Student: The target is a PAS domain-containing protein from Candidatus Edwardsbacteria, possibly just one domain of it. The site mixes many acidic side chains with a few basic ones, hydrophobic patches and glycine-containing loops. How does a nanobody match such varied chemistry?

The target sequence: MDDNKVKELLGELEASLVNSPHLAVMILDKDMQIVWHNKRFGDEFGESGEVVGKRCFDITAAGKPHAGCPLKVSQKEGRNTKGYFDMGDKLFFFLTIPLKDGYAAKVHTYLPKDGQGKIEEI

The starting nanobody: EVQLVESGGGVVQPGGSLRLSCAASGSSISKYIAAWYRQAPGKQRELVALILRTGNSFSADSVKGRFTISRVNAKDTVYLQMNSLRPEDTALYYCYMYRFVRSGRLDYWGQGTLVTVSS

The two are predicted to dock like this:
Amino acid sequence: MDDNKVKELLGELEASLVNSPHLAVMILDKDMQIVWHNKRFGDEFGESGEVVGKRCFDITAAGKPHAGCPLKVSQKEGRNTKGYFDMGDKLFFFLTIPLKDGYAAKVHTYLPKDGQGKIEEI
Amino acid sequence: EVQLVESGGGVVQPGGSLRLSCAASGSSISKYIAAWYRQAPGKQRELVALILRTGNSFSADSVKGRFTISRVNAKDTVYLQMNSLRPEDTALYYCYMYRFVRSGRLDYWGQGTLVTVSS
């Protein structure tokens, strides 16, 4: 497989992940304000005109304070962080990913709690 | 303007079940995040459960595994299924809905429905 084919396939993968119906994705500035989000995030919380410019924890906190700020750890230490918490019938799983110039990405999804593997279609 | 009307409260024995309903009028609920709060006498109002526009939900630790929030957008209705009720669940239960707008958020509260758990 040549390098041009790999680059083409990586481009398709990147588009699929960013536009995933399963992953909520947002880009945050150094003050934790949302500067961009994908469709899945908007479906959960609101359209860009409604949520861009607001801080992520004001949007996603679900009324509970979170211990520590995994995003600040990710930005300060230049490394990915992850976490989850029990929602009741599902686990909320998230990743924070440092980007250049103090930006970061935050990705989240929902996982079943019963530990049984399933293949689900959307 | 959205109006929220709760129903389904009542008196029930420990271990029993109730289903609360919150009927919305004045707008579709499809763009709103919805929640149930409760307030027992002499206590602060607390979040019980919350459901996102897409149906993913959160529950407070005190009710996890016993209470389930759900929504049927076509009926403009949000539900709270309450199982394995305990005396400490006795409270006035409020429906709450909100959405983000450019200048902040719009939110609405119901008037509350009383749940009493006693033998």
């Amino acid at each position: 497989m040549d390098d041009n084919k790999v680059k083409e396939l990586l481009g398709e993968l990147e588009a699929s992940l960013v536009n995933s119906p399963h992953l909520a994705v947002m880009i945050l500035d150094k003050d934790m304000q949302i500067v961009w989000h994908n469709k899945r995030f908007g479906d959960e919380f609101g359209e860009s005109g409604e949520v861009v410019g607001k801080r992520c924890f004001d949007i996603t906190a679900a009324g509970k304070p979170h211990a520590g700020c995994p995003l600040k750890v990710s930005q300060k230490e230049g490394r990915n962080t992850k976490g989850y918490f029990d929602m009741g019938d599902k686990l909320f799983f998230f990743l924070t990913i440092p980007l250049k110039d103090g930006y970061a990405a935050k990705v989240h999804t929902y996982l079943p709690k019963d530990g049984q593997g399933k293949i689900e279609e959307i | 303007e959205v109006q929220l009307v709760e129903s389904g409260g009542g008196v029930v024995q420990p271990g029993g079940s109730l289903r609360l309903s919150c009927a919305a009028s004045g707008s579709s609920i499809s763009k709103y995040i919805a929640a149930w709060y409760r307030q027992a006498p002499g206590k602060q109002r607390e979040l019980v459960a919350l459901i996102l526009r897409t149906g993913n939900s959160f529950s407070a630790d005190s009710v996890k595994g016993r209470f389930t929030i759900s929504r049927v957008n076509a009926k403009d209705t949000v539900y709270l299924q309450m199982n394995s009720l305990r005396p400490e669940d006795t409270a006035l239960y409020y429906c709450y809905m909100y959405r983000f707008v450019r200048s902040g958020r719009l939110d609405y509260w119901g008037q509350g429905t009383l749940v009493t758990v006693s033998s």

Tutor: Take it substitution by substitution, numbering each chain sequentially rather than by an antibody scheme. Every structure and outcome here is computed, not measured.

Student: In the binder's CDR2, Asn56 rests against target Tyr110, while in CDR3 the backbone of Val101 hydrogen-bonds to target Lys54. Is Asn56Lys + Val101Ile predicted to bind worse?

Tutor: Yes, far worse, and no reliable binding pose emerges. Lysine might be repelled by the target's nearby Arg40 and Lys90, but either substitution could be responsible. The starting design remains the current lead.

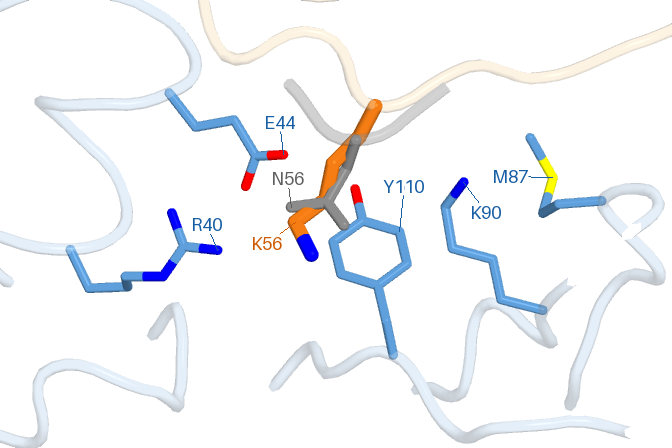
Asn56Lys near target Arg40, Lys90 and Tyr110, with the old side chain gray, the new one orange and target residues blue. These views use one predicted model apiece and draw its polar contacts as dashes; the discussion ignores those that don't recur across predictions.

Student: The binder's Arg53 hydrogen-bonds to the backbone of target Asp43 and touches Glu44. Its neighbour Thr54 lies against both. How does Arg53His + Thr54Lys compare with the current lead?

Tutor: It is predicted to bind far more weakly, with no dependable placement. Histidine may lack arginine's reach and charge, or lysine may crowd the helix.

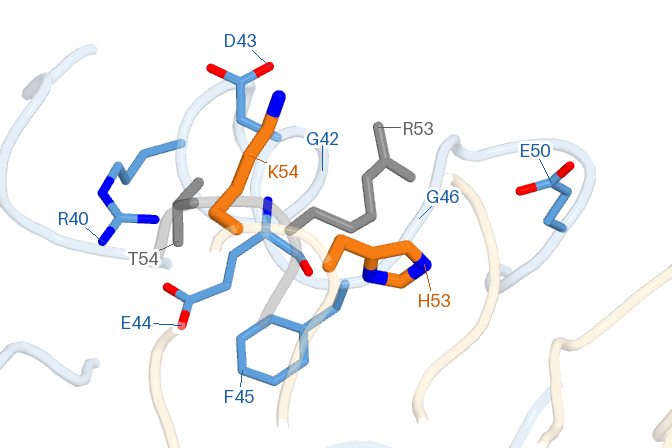
Arg53His + Thr54Lys beside target Asp43 and Glu44.

Student: Ser59 in CDR2 only grazes target Met87. Is Ser59Met good or bad for predicted binding?

Tutor: Good. Met59 forms a backbone-to-backbone hydrogen bond with target Met87 and packs against Gly88, while binder Asn56 gains a hydrogen bond to target Arg40. The longer, nonpolar side chain probably helps settle the two backbones together. This mutant becomes the current lead.

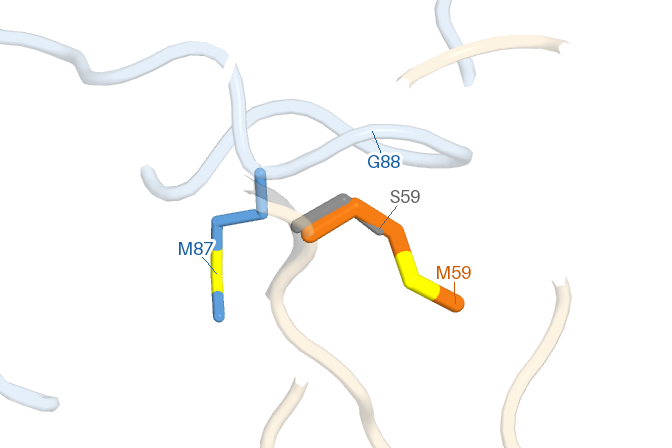
Ser59Met with target Met87 and Gly88.

Student: Given those contacts with Met87 and Gly88, does Met59Leu strengthen predicted binding further?

Tutor: No, it about matches the current lead. Leucine keeps both interactions, although binder Ile33 loses touch with target Phe45. Methionine itself seems unnecessary here, but it stays.

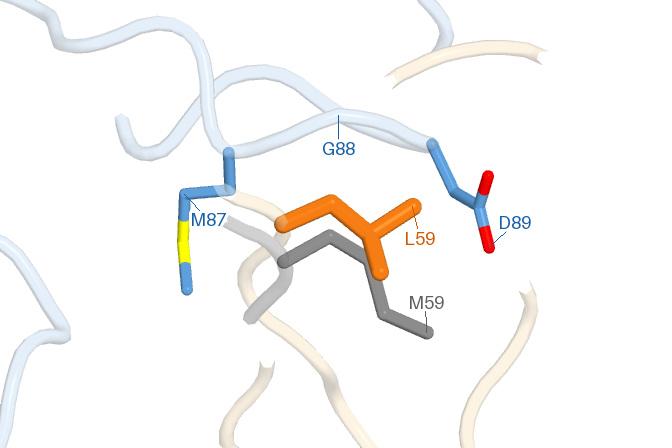
Met59Leu with target Met87, Gly88 and Asp89.

Student: Back to binder Thr54, against target Asp43 and Glu44. Which way does the computed affinity move with Thr54Asp?

Tutor: It hardly moves. Aspartate gains a salt bridge to target Arg40 and a backbone hydrogen bond with Asp43, but sits near the negative Glu44. Binder Asn56 also trades target Arg40 and Tyr110 for Lys90. Gains and losses plausibly cancel, and threonine stays.

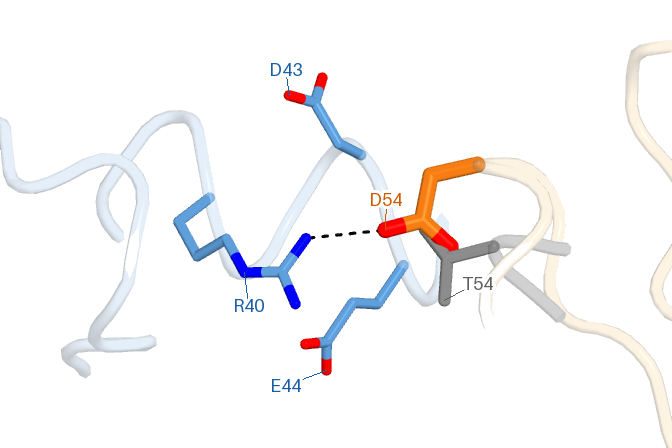
Thr54Asp among target Arg40, Asp43 and Glu44.

Student: Binder Val101 holds target Lys54 through a backbone hydrogen bond. Is Val101Thr expected to bind worse?

Tutor: No, about equally. The bond persists, which makes sense since it uses the binder's main chain and threonine is shaped much like valine. We keep valine.

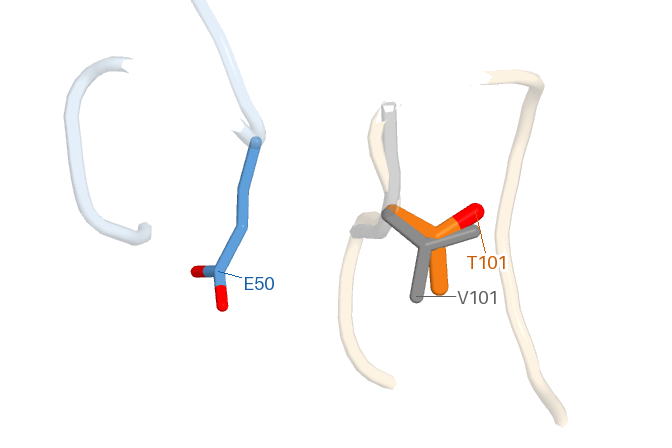
Val101Thr near target Glu50.

Student: In the current lead, Arg53 leans on target Glu44, and Met59 engages Met87 and Gly88. How does Arg53Trp + Met59Tyr compare?

Tutor: Its predicted binding is far weaker, and the model finds no convincing complex. A bulky ring may fit poorly at either position, and a positive charge is lost beside an acidic stretch. The pair cannot separate these explanations.

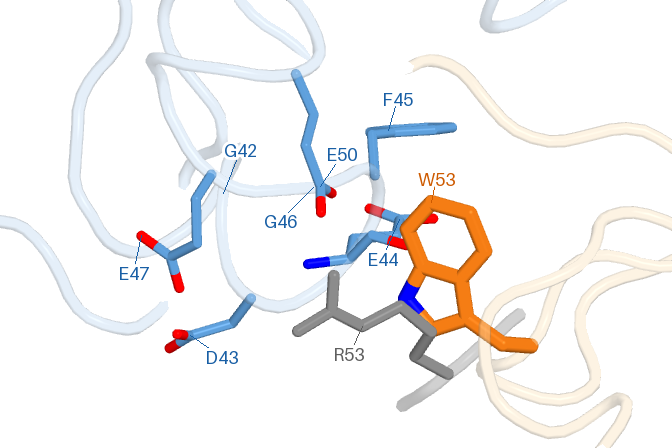
Arg53Trp beside target Asp43, Glu44 and Phe45.

Student: Binder Ser57 just brushes target Met87 and Asp89. Is Ser57Asn good or bad in the predictions?

Tutor: Bad, so serine stays. Asparagine makes the same faint contacts. Nearby, binder Asn56 exchanges its hydrogen bond to target Arg40 for bonds to Glu44 and Lys90, and binder Thr54 also bonds to Glu44. These shifts don't clearly explain the decline.

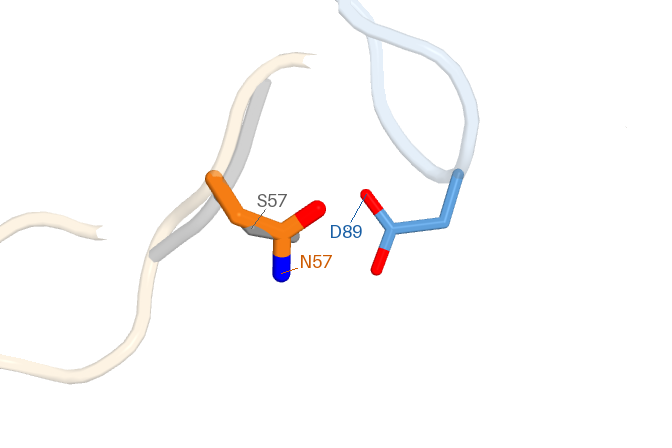
Ser57Asn near target Asp89.

Student: Take binder Arg53 alone, resting on target Glu44. Does Arg53Leu give stronger predicted binding?

Tutor: No, it weakens greatly, leaving no trustworthy pose. This time position 53 is isolated. Every mutant lacking this arginine fares badly, suggesting that its long, positive side chain suits the acidic surface around target Asp43 and Glu44.

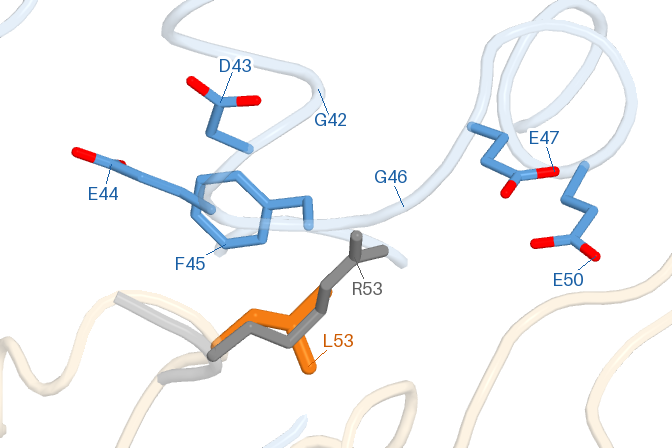
Arg53Leu beside target Asp43, Glu44 and Glu47.

Student: Arg99 in CDR3 forms a salt bridge with target Glu50. Where does Arg99Asp send the predicted affinity?

Tutor: Sharply downward, and the nanobody cannot be placed with confidence. Reversing the charge presumably turns attraction to that glutamate into repulsion.

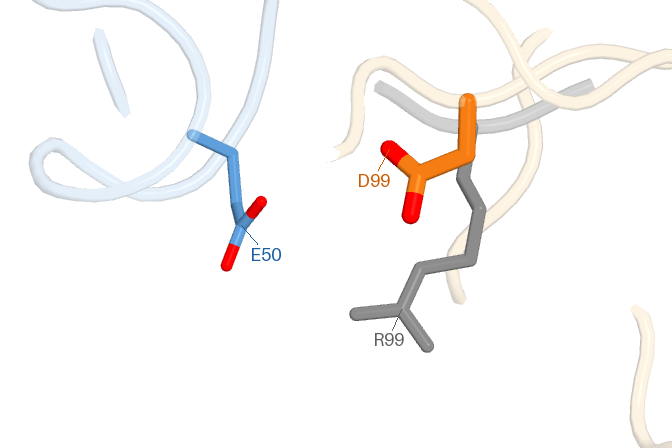
Arg99Asp near target Glu50.

Student: Ile33 in CDR1 packs against target Phe45. Is Ile33Pro expected to bind worse?

Tutor: Yes, far worse, again without a credible pose. The Met59Leu mutant loses that contact at little cost, so the likelier trouble is proline itself, which restricts the backbone and removes a hydrogen-bond donor. The Ser59Met design is still the current lead.

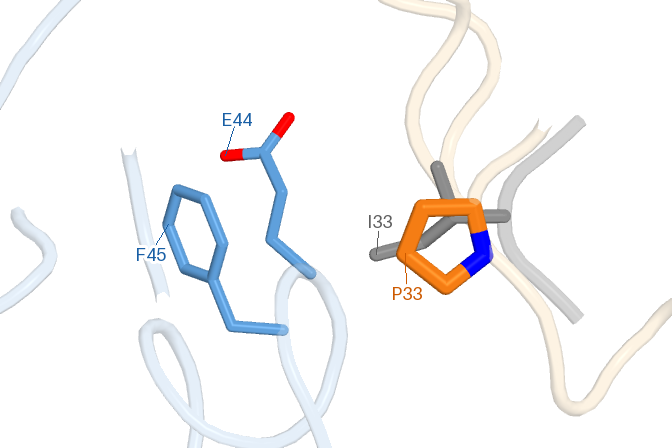
Ile33Pro near target Glu44 and Phe45.

Student: Binder Leu50 touches target Ala62, and binder Phe58 lies against the target's Lys64 and Met87. How does Leu50Glu + Phe58Tyr compare?

Tutor: It is predicted to bind more tightly and becomes the current lead. The binder's new Glu50 packs on target Thr60 and Ala61 and hydrogen-bonds to the backbone of Ala61 and Ala62. Tyr58 contacts target Ala62 and Met87. Binder Leu47 also meets both alanines, and binder Tyr98 bonds to the backbone of target Ile59. The loop's exposed backbone may welcome polar partners, though neither substitution can take the credit alone.

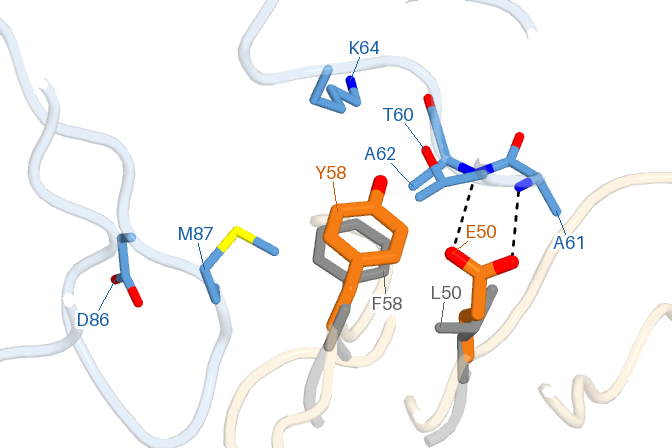
Leu50Glu + Phe58Tyr with target Thr60, Ala61, Ala62 and Met87.

Student: Binder Asn56 now hydrogen-bonds to target Arg40 and touches Tyr110. Good or bad for modelled binding: Asn56Glu?

Tutor: Neither. Glutamate keeps the Tyr110 contact and forms a salt bridge with Arg40, but it also approaches target Glu44. As at position 54, repulsion probably offsets attraction. Asparagine stays.

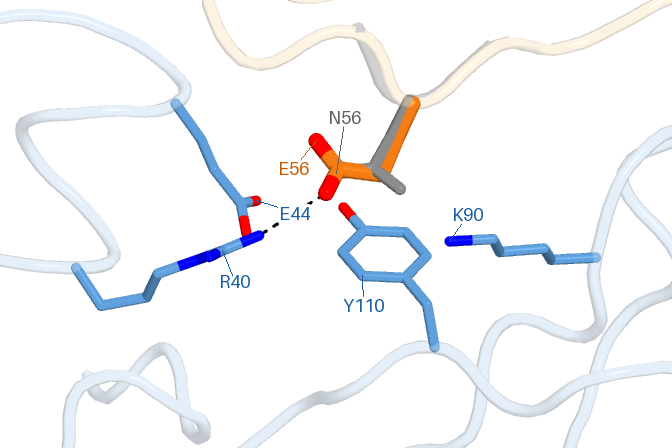
Asn56Glu among target Arg40, Glu44 and Tyr110.

Student: Binder Thr54 sits on target Asp43 and Glu44, and binder Tyr58 on Ala62 and Met87. Does Thr54Ser + Tyr58Met strengthen predicted binding?

Tutor: No, it weakens greatly, and the current lead stands. Ser54 hydrogen-bonds to Glu44 but leaves Asp43, while Met58 keeps only Met87. Binder Arg53 gives up its bond to the Asp43 backbone and gains a salt bridge with target Glu50. Lost packing may outweigh the new polar contacts, but I can't assign that to one substitution.

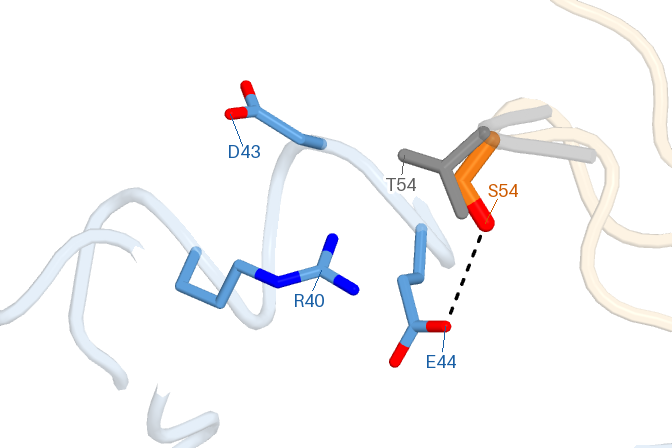
Thr54Ser near target Arg40, Asp43 and Glu44.

Student: Leu52 in CDR2 packs against target Glu44 and Phe45. Which way does the predicted affinity go with Leu52Phe?

Tutor: Strongly upward. Phenylalanine keeps both contacts and also reaches target Thr60 and Met87, although binder Asn56 loses its bond to target Arg40. The larger ring probably fills the space between the target's helix and its neighbouring loops. This mutant takes over as the current lead.

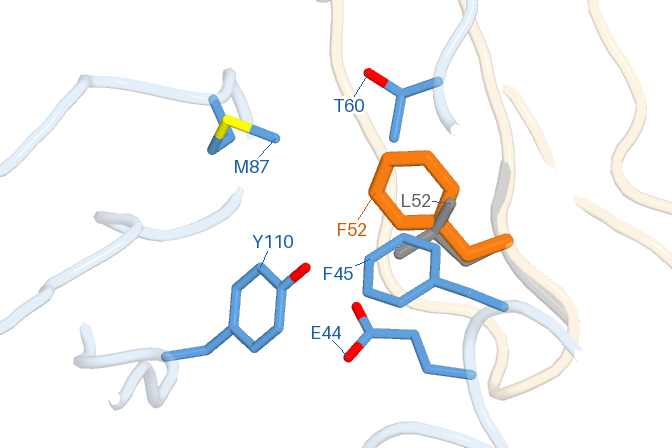
Leu52Phe among target Glu44, Phe45, Thr60 and Met87.

Student: Which design comes out best overall?

Tutor: That one, carrying Leu50Glu + Leu52Phe + Phe58Tyr + Ser59Met. It is predicted to bind far better than the starting nanobody, with a confidently modelled interface.

Its sequence: EVQLVESGGGVVQPGGSLRLSCAASGSSISKYIAAWYRQAPGKQRELVAEIFRTGNSYMADSVKGRFTISRVNAKDTVYLQMNSLRPEDTALYYCYMYRFVRSGRLDYWGQGTLVTVSS

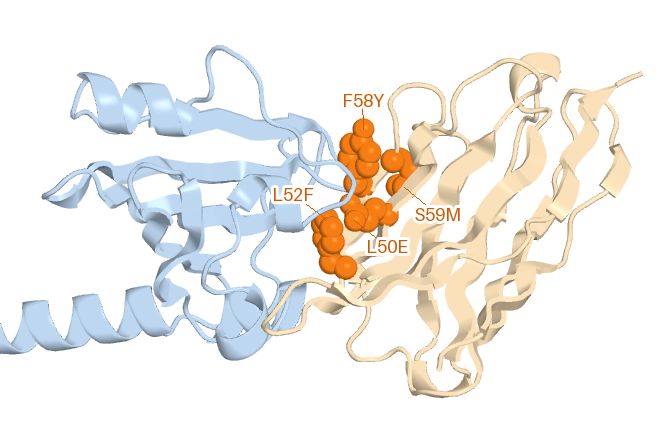
The whole final complex, with the target pale blue, the binder pale orange and side chains that differ from the start as orange spheres.

Student: So what does this target want from a binder?

Tutor: The predictions favor a well-packed CDR2 with selectively placed charges. On the binder, that means phenylalanine at 52, bridging target Phe45, Thr60 and Met87, and methionine or leucine at 59, beside Met87 and Gly88. Glutamate at 50 and tyrosine at 58 are favored as a pair along the target's Thr60 to Ala62 loop. Arginines at 53 and 99 suit the target's Asp43, Glu44 and Glu50. Binder Phe100 and Lys64 also contribute contacts, though neither is varied here.

Acids at binder positions 54 or 56 bring no predicted gain, and 101 accepts valine or threonine. The predictions argue against removing either arginine, placing proline at 33 or asparagine at 57, and the pairs Asn56Lys + Val101Ile and Thr54Ser + Tyr58Met.